The target was a colicin immunity domain-containing protein from Xanthomonas.

Target sequence: MKNRLGTYIDLLSGFVNGNVGALDFQKAYLEKFKKETARLDESIYNLLDAFFGDVDAYTDDQELLRENPSYYLDEKALRARASQVMSDLWNRRSARG

Starting antibody Fv, numbered sequentially along each chain: VH: EVQLVQSGAEVKKPGASVKVSCKASGYTFTYHQMHWVRQAPGQGLEWMGRISLFRGNTNYAQKFQGRVTMTRDTSISTAYMELSRLRSDDTAVYYCARRSLGYWGQGTLVTVSS VL: QSVLTQPPSVSEAPRQRVTISCSGSSSNIGSKLVHWYQQLPGKAPKLLIYYNNFRPAGVSDRFSGSKSGTSASLAISGLQSEDEADYYCAAIDSSTYDWVFGGGTKLTVL

Predicted starting complex, target first:
Amino acid sequence: MKNRLGTYIDLLSGFVNGNVGALDFQKAYLEKFKKETARLDESIYNLLDAFFGDVDAYTDDQELLRENPSYYLDEKALRARASQVMSDLWNRRSARG
Amino acid sequence: EVQLVQSGAEVKKPGASVKVSCKASGYTFTYHQMHWVRQAPGQGLEWMGRISLFRGNTNYAQKFQGRVTMTRDTSISTAYMELSRLRSDDTAVYYCARRSLGYWGQGTLVTVSS
Amino acid sequence: QSVLTQPPSVSEAPRQRVTISCSGSSSNIGSKLVHWYQQLPGKAPKLLIYYNNFRPAGVSDRFSGSKSGTSASLAISGLQSEDEADYYCAAIDSSTYDWVFGGGTKLTVL
């Protein structure tokens, strides 16, 4: 659990801080979550699963962004969402009772 | 092109069940949560629950626990919402919506009348 | 009985500016991203503003969102008759991860 959650936070931090590009982050996150087998707390799983859809919706293709603006995210939107997800994961990690 | 197409309007009697479908196209169906939201005539939006299409687990709003069932058939990219023991105040338009409620189906009117 | 509180209606003259408030708590608006939906009569809700202040492509820059503390605001400038609609704010609740909505605000352009 602790190491598992920390690996998601590390991946998010790399993207949020600009150390990892959006396309590389997208590929890494999608692969990581597809391979996720741990029994995660339901609230953590729901957060990671919701974000999985946001990451899948990222594109740098300007035609797709114009064609389906309510579906696709650009890098700026993905980074804003990733920042919120990282904050939420930190709060869950700290909120053990 | 991303589309969410819902099944047609339904008229039901109190005590019956209704099952609304939502067929998705234009994206990888299992990578996104599907949400269900309803709106009674002249009223606001009410979140009913969600299904993770990847693993199939669900979370329901407390108000609907015990009466709602959300399922999916990944082979035809279709999500379902079934509401049982219908009563007149379940008359509403039912929407499917995906990914942070960013994209909505056209809505399905369910009328419950005696 | 909505979790988020919005005024039931607002009205303003054409070409003027209006704001629609959305009041919540630390468990929703205070800690989560806020979204806004426009619902034209007889239509499904349409995403208008997401992640507090982002606009989808195709949404006019006359629409803007902001958030402060446990409150959020939608501003509409240069009001036009086609802006007449119901407007809803939404956020996730941090304890349940349920989506919660405001009660909706009917905008009338006089």

All structures and effects on binding were computational predictions, and none was measured.

The light-chain P56R mutation was predicted to reduce binding greatly. Pro56, in CDR-L2, had rested against target Pro69, whereas the mutant could not be placed reliably on the target. A flexible, charged side chain may have been a poor substitute for a compact nonpolar ring. The starting design remained the parent.

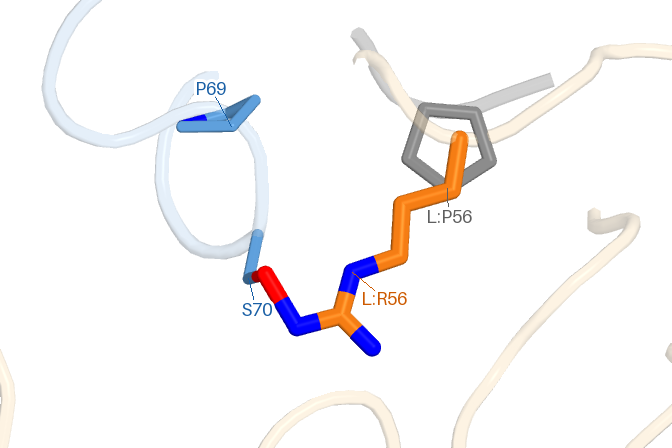
Light-chain P56R near target Pro69 and Ser70, with the old side chain in gray, the new one in orange and target residues in blue. The close-ups each come from a single predicted structure, whose polar contacts are dashed; a bond that most other predictions lack is treated as absent in the text.

By the model's reckoning, the heavy-chain H32Q mutant was a stronger binder than the parent. His32, in CDR-H1, had lain against target Gly53 and Tyr71 and hydrogen-bonded to Asp56 and Tyr71. Glutamine kept the packing but bonded to the Gly53 backbone instead, which its flexible amide may have reached more easily. The mutation was carried forward.

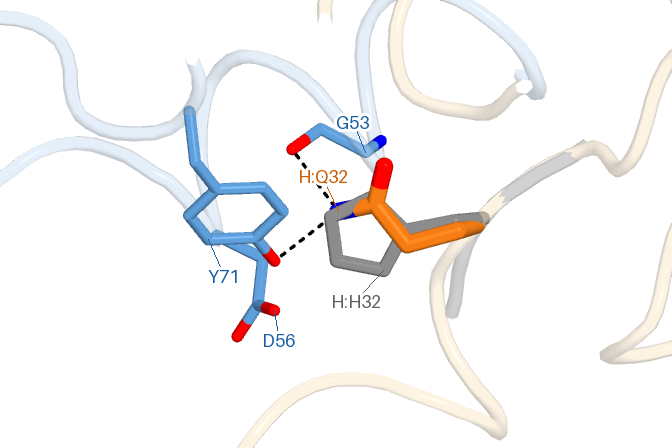
Heavy-chain H32Q with target Gly53, Asp56 and Tyr71.

When heavy-chain L101P was introduced, predicted binding increased. Leu101, in CDR-H3, had made no lasting contact, whereas proline packed against target Ser70, Tyr71 and Leu73. Heavy-chain Gly102 gained a backbone hydrogen bond with target Ser70, and heavy-chain Ser100 bonded to target Asp54, although heavy-chain Arg99 lost its salt bridge there. Proline probably reshaped the loop as well as supplying nonpolar surface. This mutant became the parent.

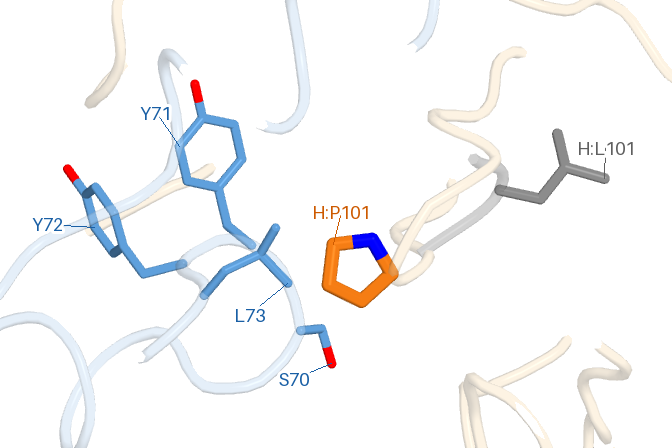
Heavy-chain L101P with target Ser70, Tyr71, Tyr72 and Leu73, the old binder superimposed on the new pose.

Predicted affinity fell for the heavy-chain Q32H reversion. In this parent, Gln32 hydrogen-bonded to target Asp56, Tyr71 and the Gly53 backbone. Histidine kept the Asp56 bond and still touched Gly53, but lost the backbone bond and its contact with Tyr71. This again suggested that the amide fitted better, and glutamine was retained.

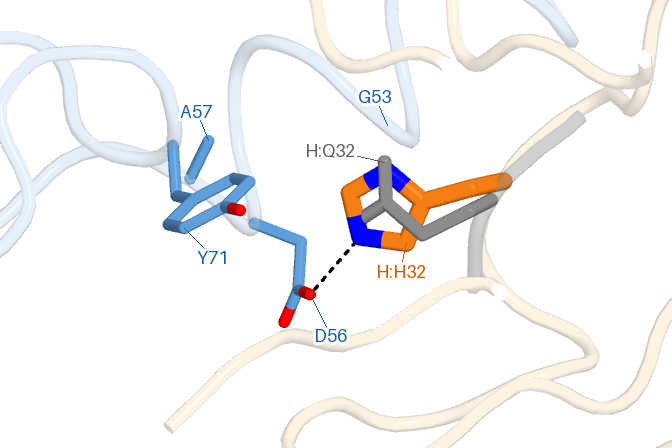
Heavy-chain Q32H with target Gly53, Asp56, Ala57 and Tyr71.

The modelled grip of the heavy-chain R55Y mutant loosened sharply. Arg55, in CDR-H2, had hydrogen-bonded to target Tyr45 and to the backbone of Phe33 and Glu36. Tyrosine gave no dependable pose, plausibly because its hydroxyl could not replace a guanidinium group as a donor to backbone carbonyls. Arginine was kept.

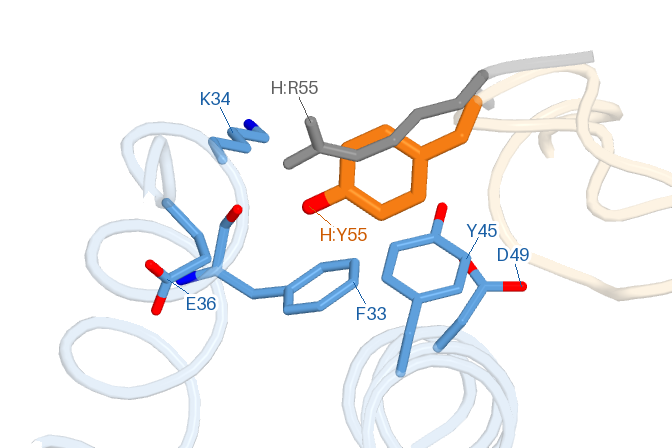
Heavy-chain R55Y, overlaid on the parent's pose, with target Phe33, Lys34, Glu36, Tyr45 and Asp49.

Heavy-chain P101A was predicted to weaken binding greatly. Alanine lost the packing of proline against target Ser70, Tyr71 and Leu73, and target Ser70 also parted from heavy-chain Gly102 and light-chain Leu47. A smaller side chain and a freer backbone could both have contributed. The mutation was discarded.

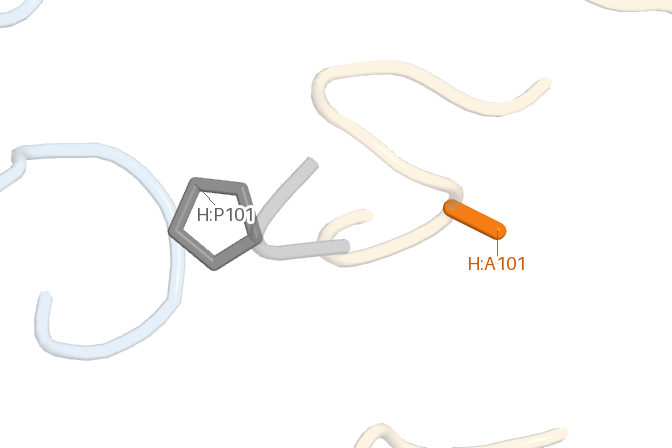
Heavy-chain P101A, the old binder superimposed on the new pose, with no target residue near enough to be drawn.

The model judged the heavy-chain P101W mutant a weaker binder than the parent. Tryptophan only grazed target Asp54, and the hydrogen bonds from heavy-chain Ser100 and Gly102 to the target disappeared. Because leucine, alanine and tryptophan all fared worse than proline, loop conformation seemed to matter more than nonpolar bulk. Proline stayed.

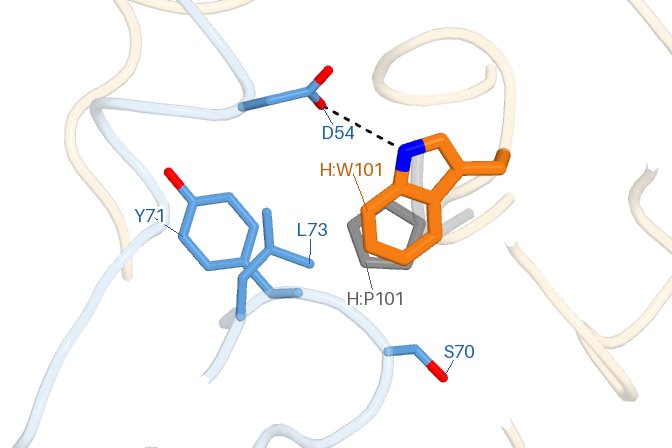
Heavy-chain P101W with target Asp54, Ser70, Tyr71 and Leu73, the old binder superimposed on the new pose.

When heavy-chain R98N and light-chain L33I were made together, computed binding rose. Asn98, in CDR-H3, lay against target Tyr71 as arginine had, while Ile33, in CDR-L1, kept contact with target Gln84 but not Arg81. Nearby, heavy-chain Arg99 regained its salt bridge with target Asp54, packed against Ala57 and bonded to the Tyr71 backbone. Heavy-chain Pro101 meanwhile withdrew from target Ser70 and Tyr71. This comparison could not divide the credit between the mutations, and both were carried forward.

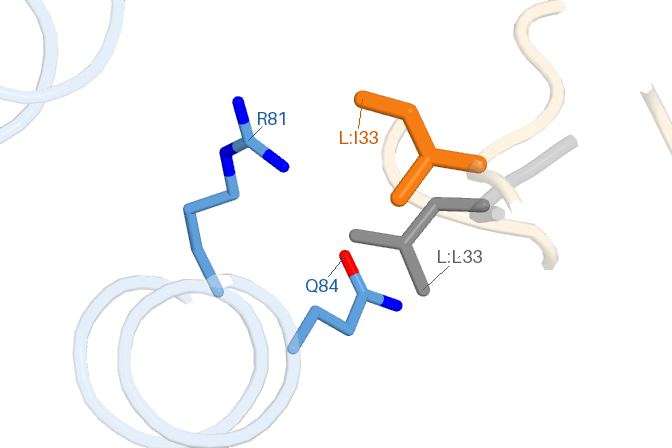
Light-chain L33I with target Arg81 and Gln84.

Predicted affinity dropped steeply for the mutant combining heavy-chain Y27R and F54K. Tyr27, in CDR-H1, had packed against target Tyr71, and Phe54, in CDR-H2, against target Lys34 and Phe52. No trustworthy pose emerged. Lost aromatic packing and a new positive charge beside target Lys34 were plausible causes, but neither mutation was tested alone. Both were discarded.

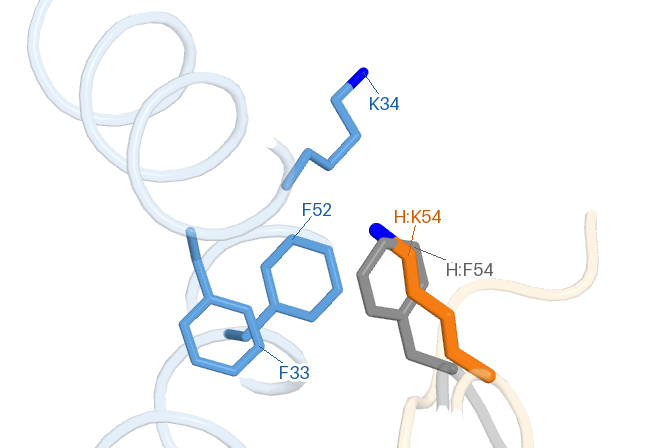
Heavy-chain F54K, overlaid on the parent's pose, with target Phe33, Lys34 and Phe52.

The heavy-chain N98R reversion greatly loosened the predicted grip. Either residue touched target Tyr71, but with arginine restored, heavy-chain Arg99 lost its salt bridge to target Asp54, its Ala57 contact and its bond to the Tyr71 backbone. Renewed packing by heavy-chain Pro101 did not compensate. Since light-chain Ile33 was unchanged, this mutant isolated a benefit of Asn98, which probably acted by letting its neighbor engage the target. Asparagine was retained.

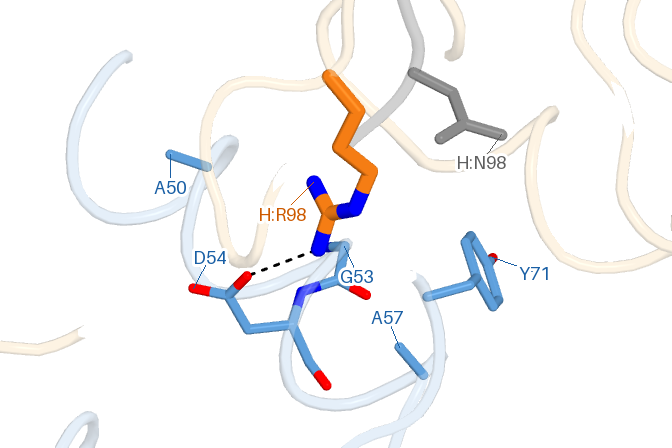
Heavy-chain N98R with target Ala50, Gly53, Asp54, Ala57 and Tyr71.

Light-chain K32Q was predicted to enhance binding. Lys32, in CDR-L1, had formed a salt bridge with target Asp88 but also sat near the positive charge of target Arg92. Neutral glutamine hydrogen-bonded to Asp88, presumably without that repulsion. Light-chain Ser31, Thr96 and Tyr97 gained hydrogen bonds to target Gln84, Asn46 and Asp88, respectively, while heavy-chain Asn59 lost its bond to Asn46. This mutant became the parent.

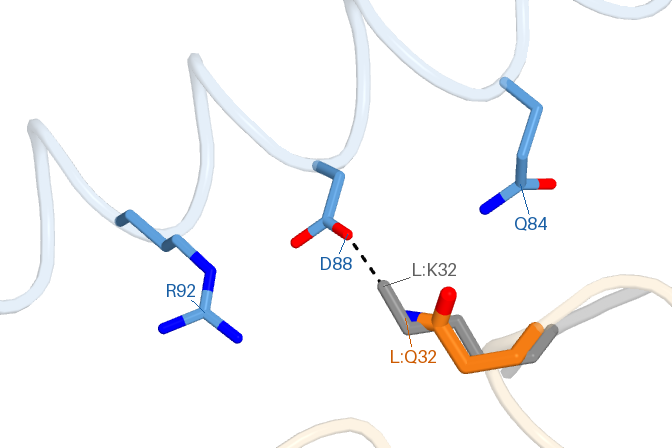
Light-chain K32Q with target Gln84, Asp88 and Arg92.

In the model's estimate, the light-chain S31Q mutant bound about as well as the parent. Ser31, in CDR-L1, had bonded to target Gln84 through its backbone, whereas glutamine made only marginal contact there. That bond apparently contributed little, and the parent was kept.

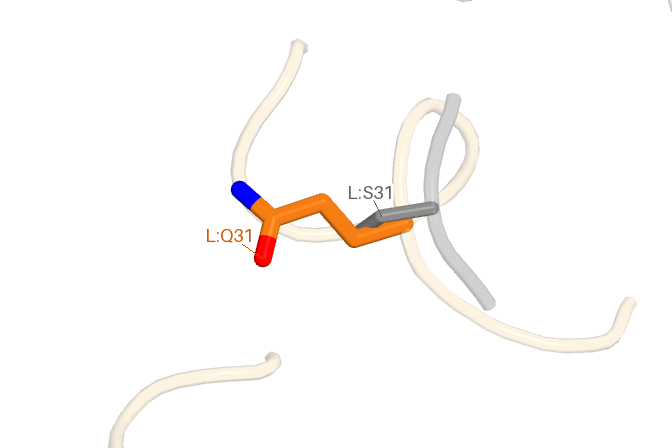
Light-chain S31Q, with no target residue near enough to be drawn.

With light-chain Y97F, predicted binding stayed about level. Phenylalanine preserved the packing of this CDR-L3 position against target Ser43, Asn46, Leu47 and Arg92, but lost the hydrogen bonds to Asp88 and Arg92. The hydroxyl therefore seemed dispensable, perhaps because water could satisfy the same partners. The mutation was not adopted.

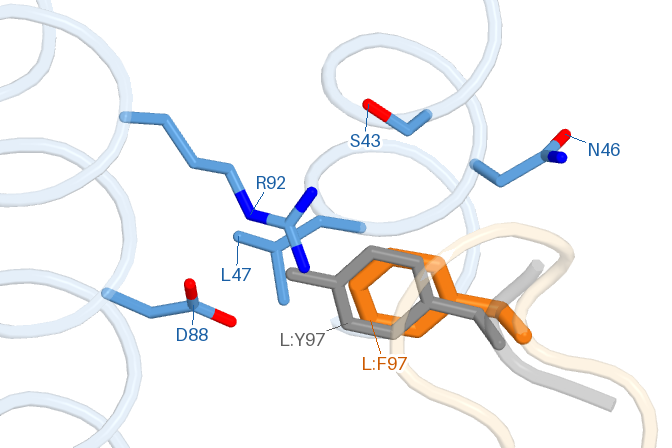
Light-chain Y97F with target Ser43, Asn46, Leu47, Asp88 and Arg92.

Predicted affinity fell sharply for the heavy-chain Q32Y mutant. Gln32 had packed against and hydrogen-bonded to target Gly53 and Tyr71, whereas tyrosine left the placement of the antibody uncertain. Together with the histidine results, this suggested a confined site that suited a slender amide better than a ring. Glutamine stayed.

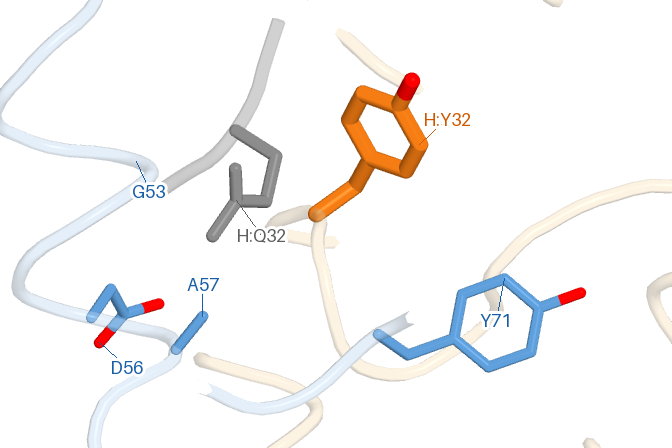
Heavy-chain Q32Y with target Gly53, Asp56, Ala57 and Tyr71.

The computed grip of the light-chain S95R mutant neither tightened nor loosened appreciably. Serine and arginine alike only brushed target Ser43 and Arg92, so this CDR-L3 position was probably too peripheral for the added charge to matter. Serine was retained.

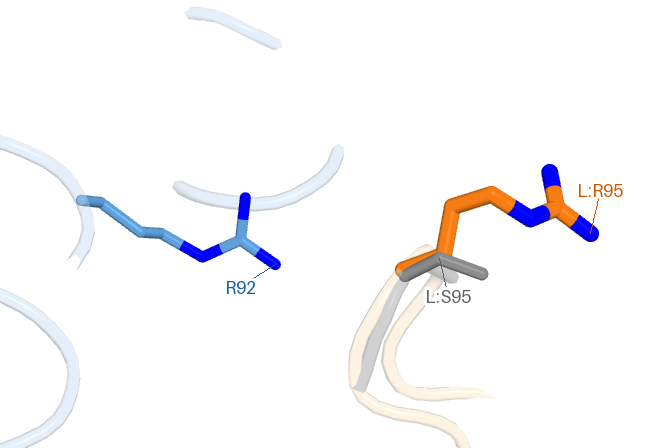
Light-chain S95R with target Arg92.

The best design overall carried heavy-chain H32Q, R98N and L101P with light-chain K32Q and L33I. It was predicted to bind far better than the starting design, and its interface was modelled with confidence.

Final sequence: VH: EVQLVQSGAEVKKPGASVKVSCKASGYTFTYQQMHWVRQAPGQGLEWMGRISLFRGNTNYAQKFQGRVTMTRDTSISTAYMELSRLRSDDTAVYYCANRSPGYWGQGTLVTVSS VL: QSVLTQPPSVSEAPRQRVTISCSGSSSNIGSQIVHWYQQLPGKAPKLLIYYNNFRPAGVSDRFSGSKSGTSASLAISGLQSEDEADYYCAAIDSSTYDWVFGGGTKLTVL

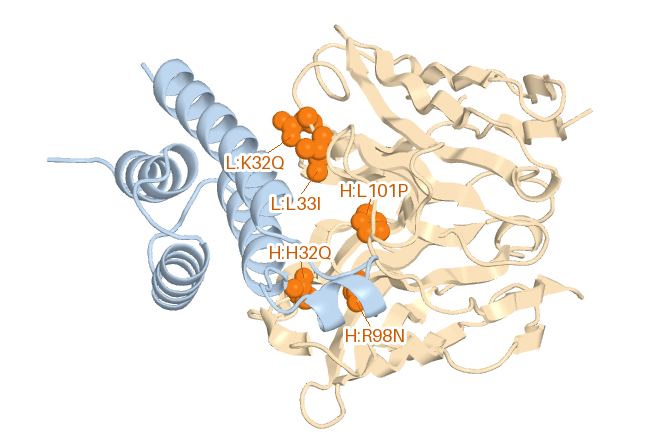
The final complex, with the target in pale blue, the binder in pale orange and the side chains that differ from the start as orange spheres.

Overall, the predictions favored a heavy chain fitted closely to target Gly53, Asp54 and the loop around Tyr71. This called for glutamine at heavy-chain position 32, to reach the target backbone, and asparagine at 98, beside an Arg99 that paired with target Asp54. Proline was preferred at heavy-chain 101, possibly for loop shape, although it made no persistent contact in the final complex and was not retested alongside Asn98. The predictions also favored keeping the hydrogen-bond donor Arg55 and the aromatic Tyr27 and Phe54 on the heavy chain, the latter two having been tested only together.

On the light chain, they favored proline at 56 against target Pro69 and a neutral amide at 32 near target Asp88 and Arg92. Either aromatic ring served at light-chain 97, positions 31 and 95 tolerated the mutations tried, and no separate benefit was shown for Ile33. The changes predicted to be worth avoiding were histidine or tyrosine at heavy-chain 32, tyrosine at 55, arginine at 98 and leucine, alanine or tryptophan at 101, along with positive charges at light-chain 32, at light-chain 56, or at heavy-chain 27 and 54 jointly.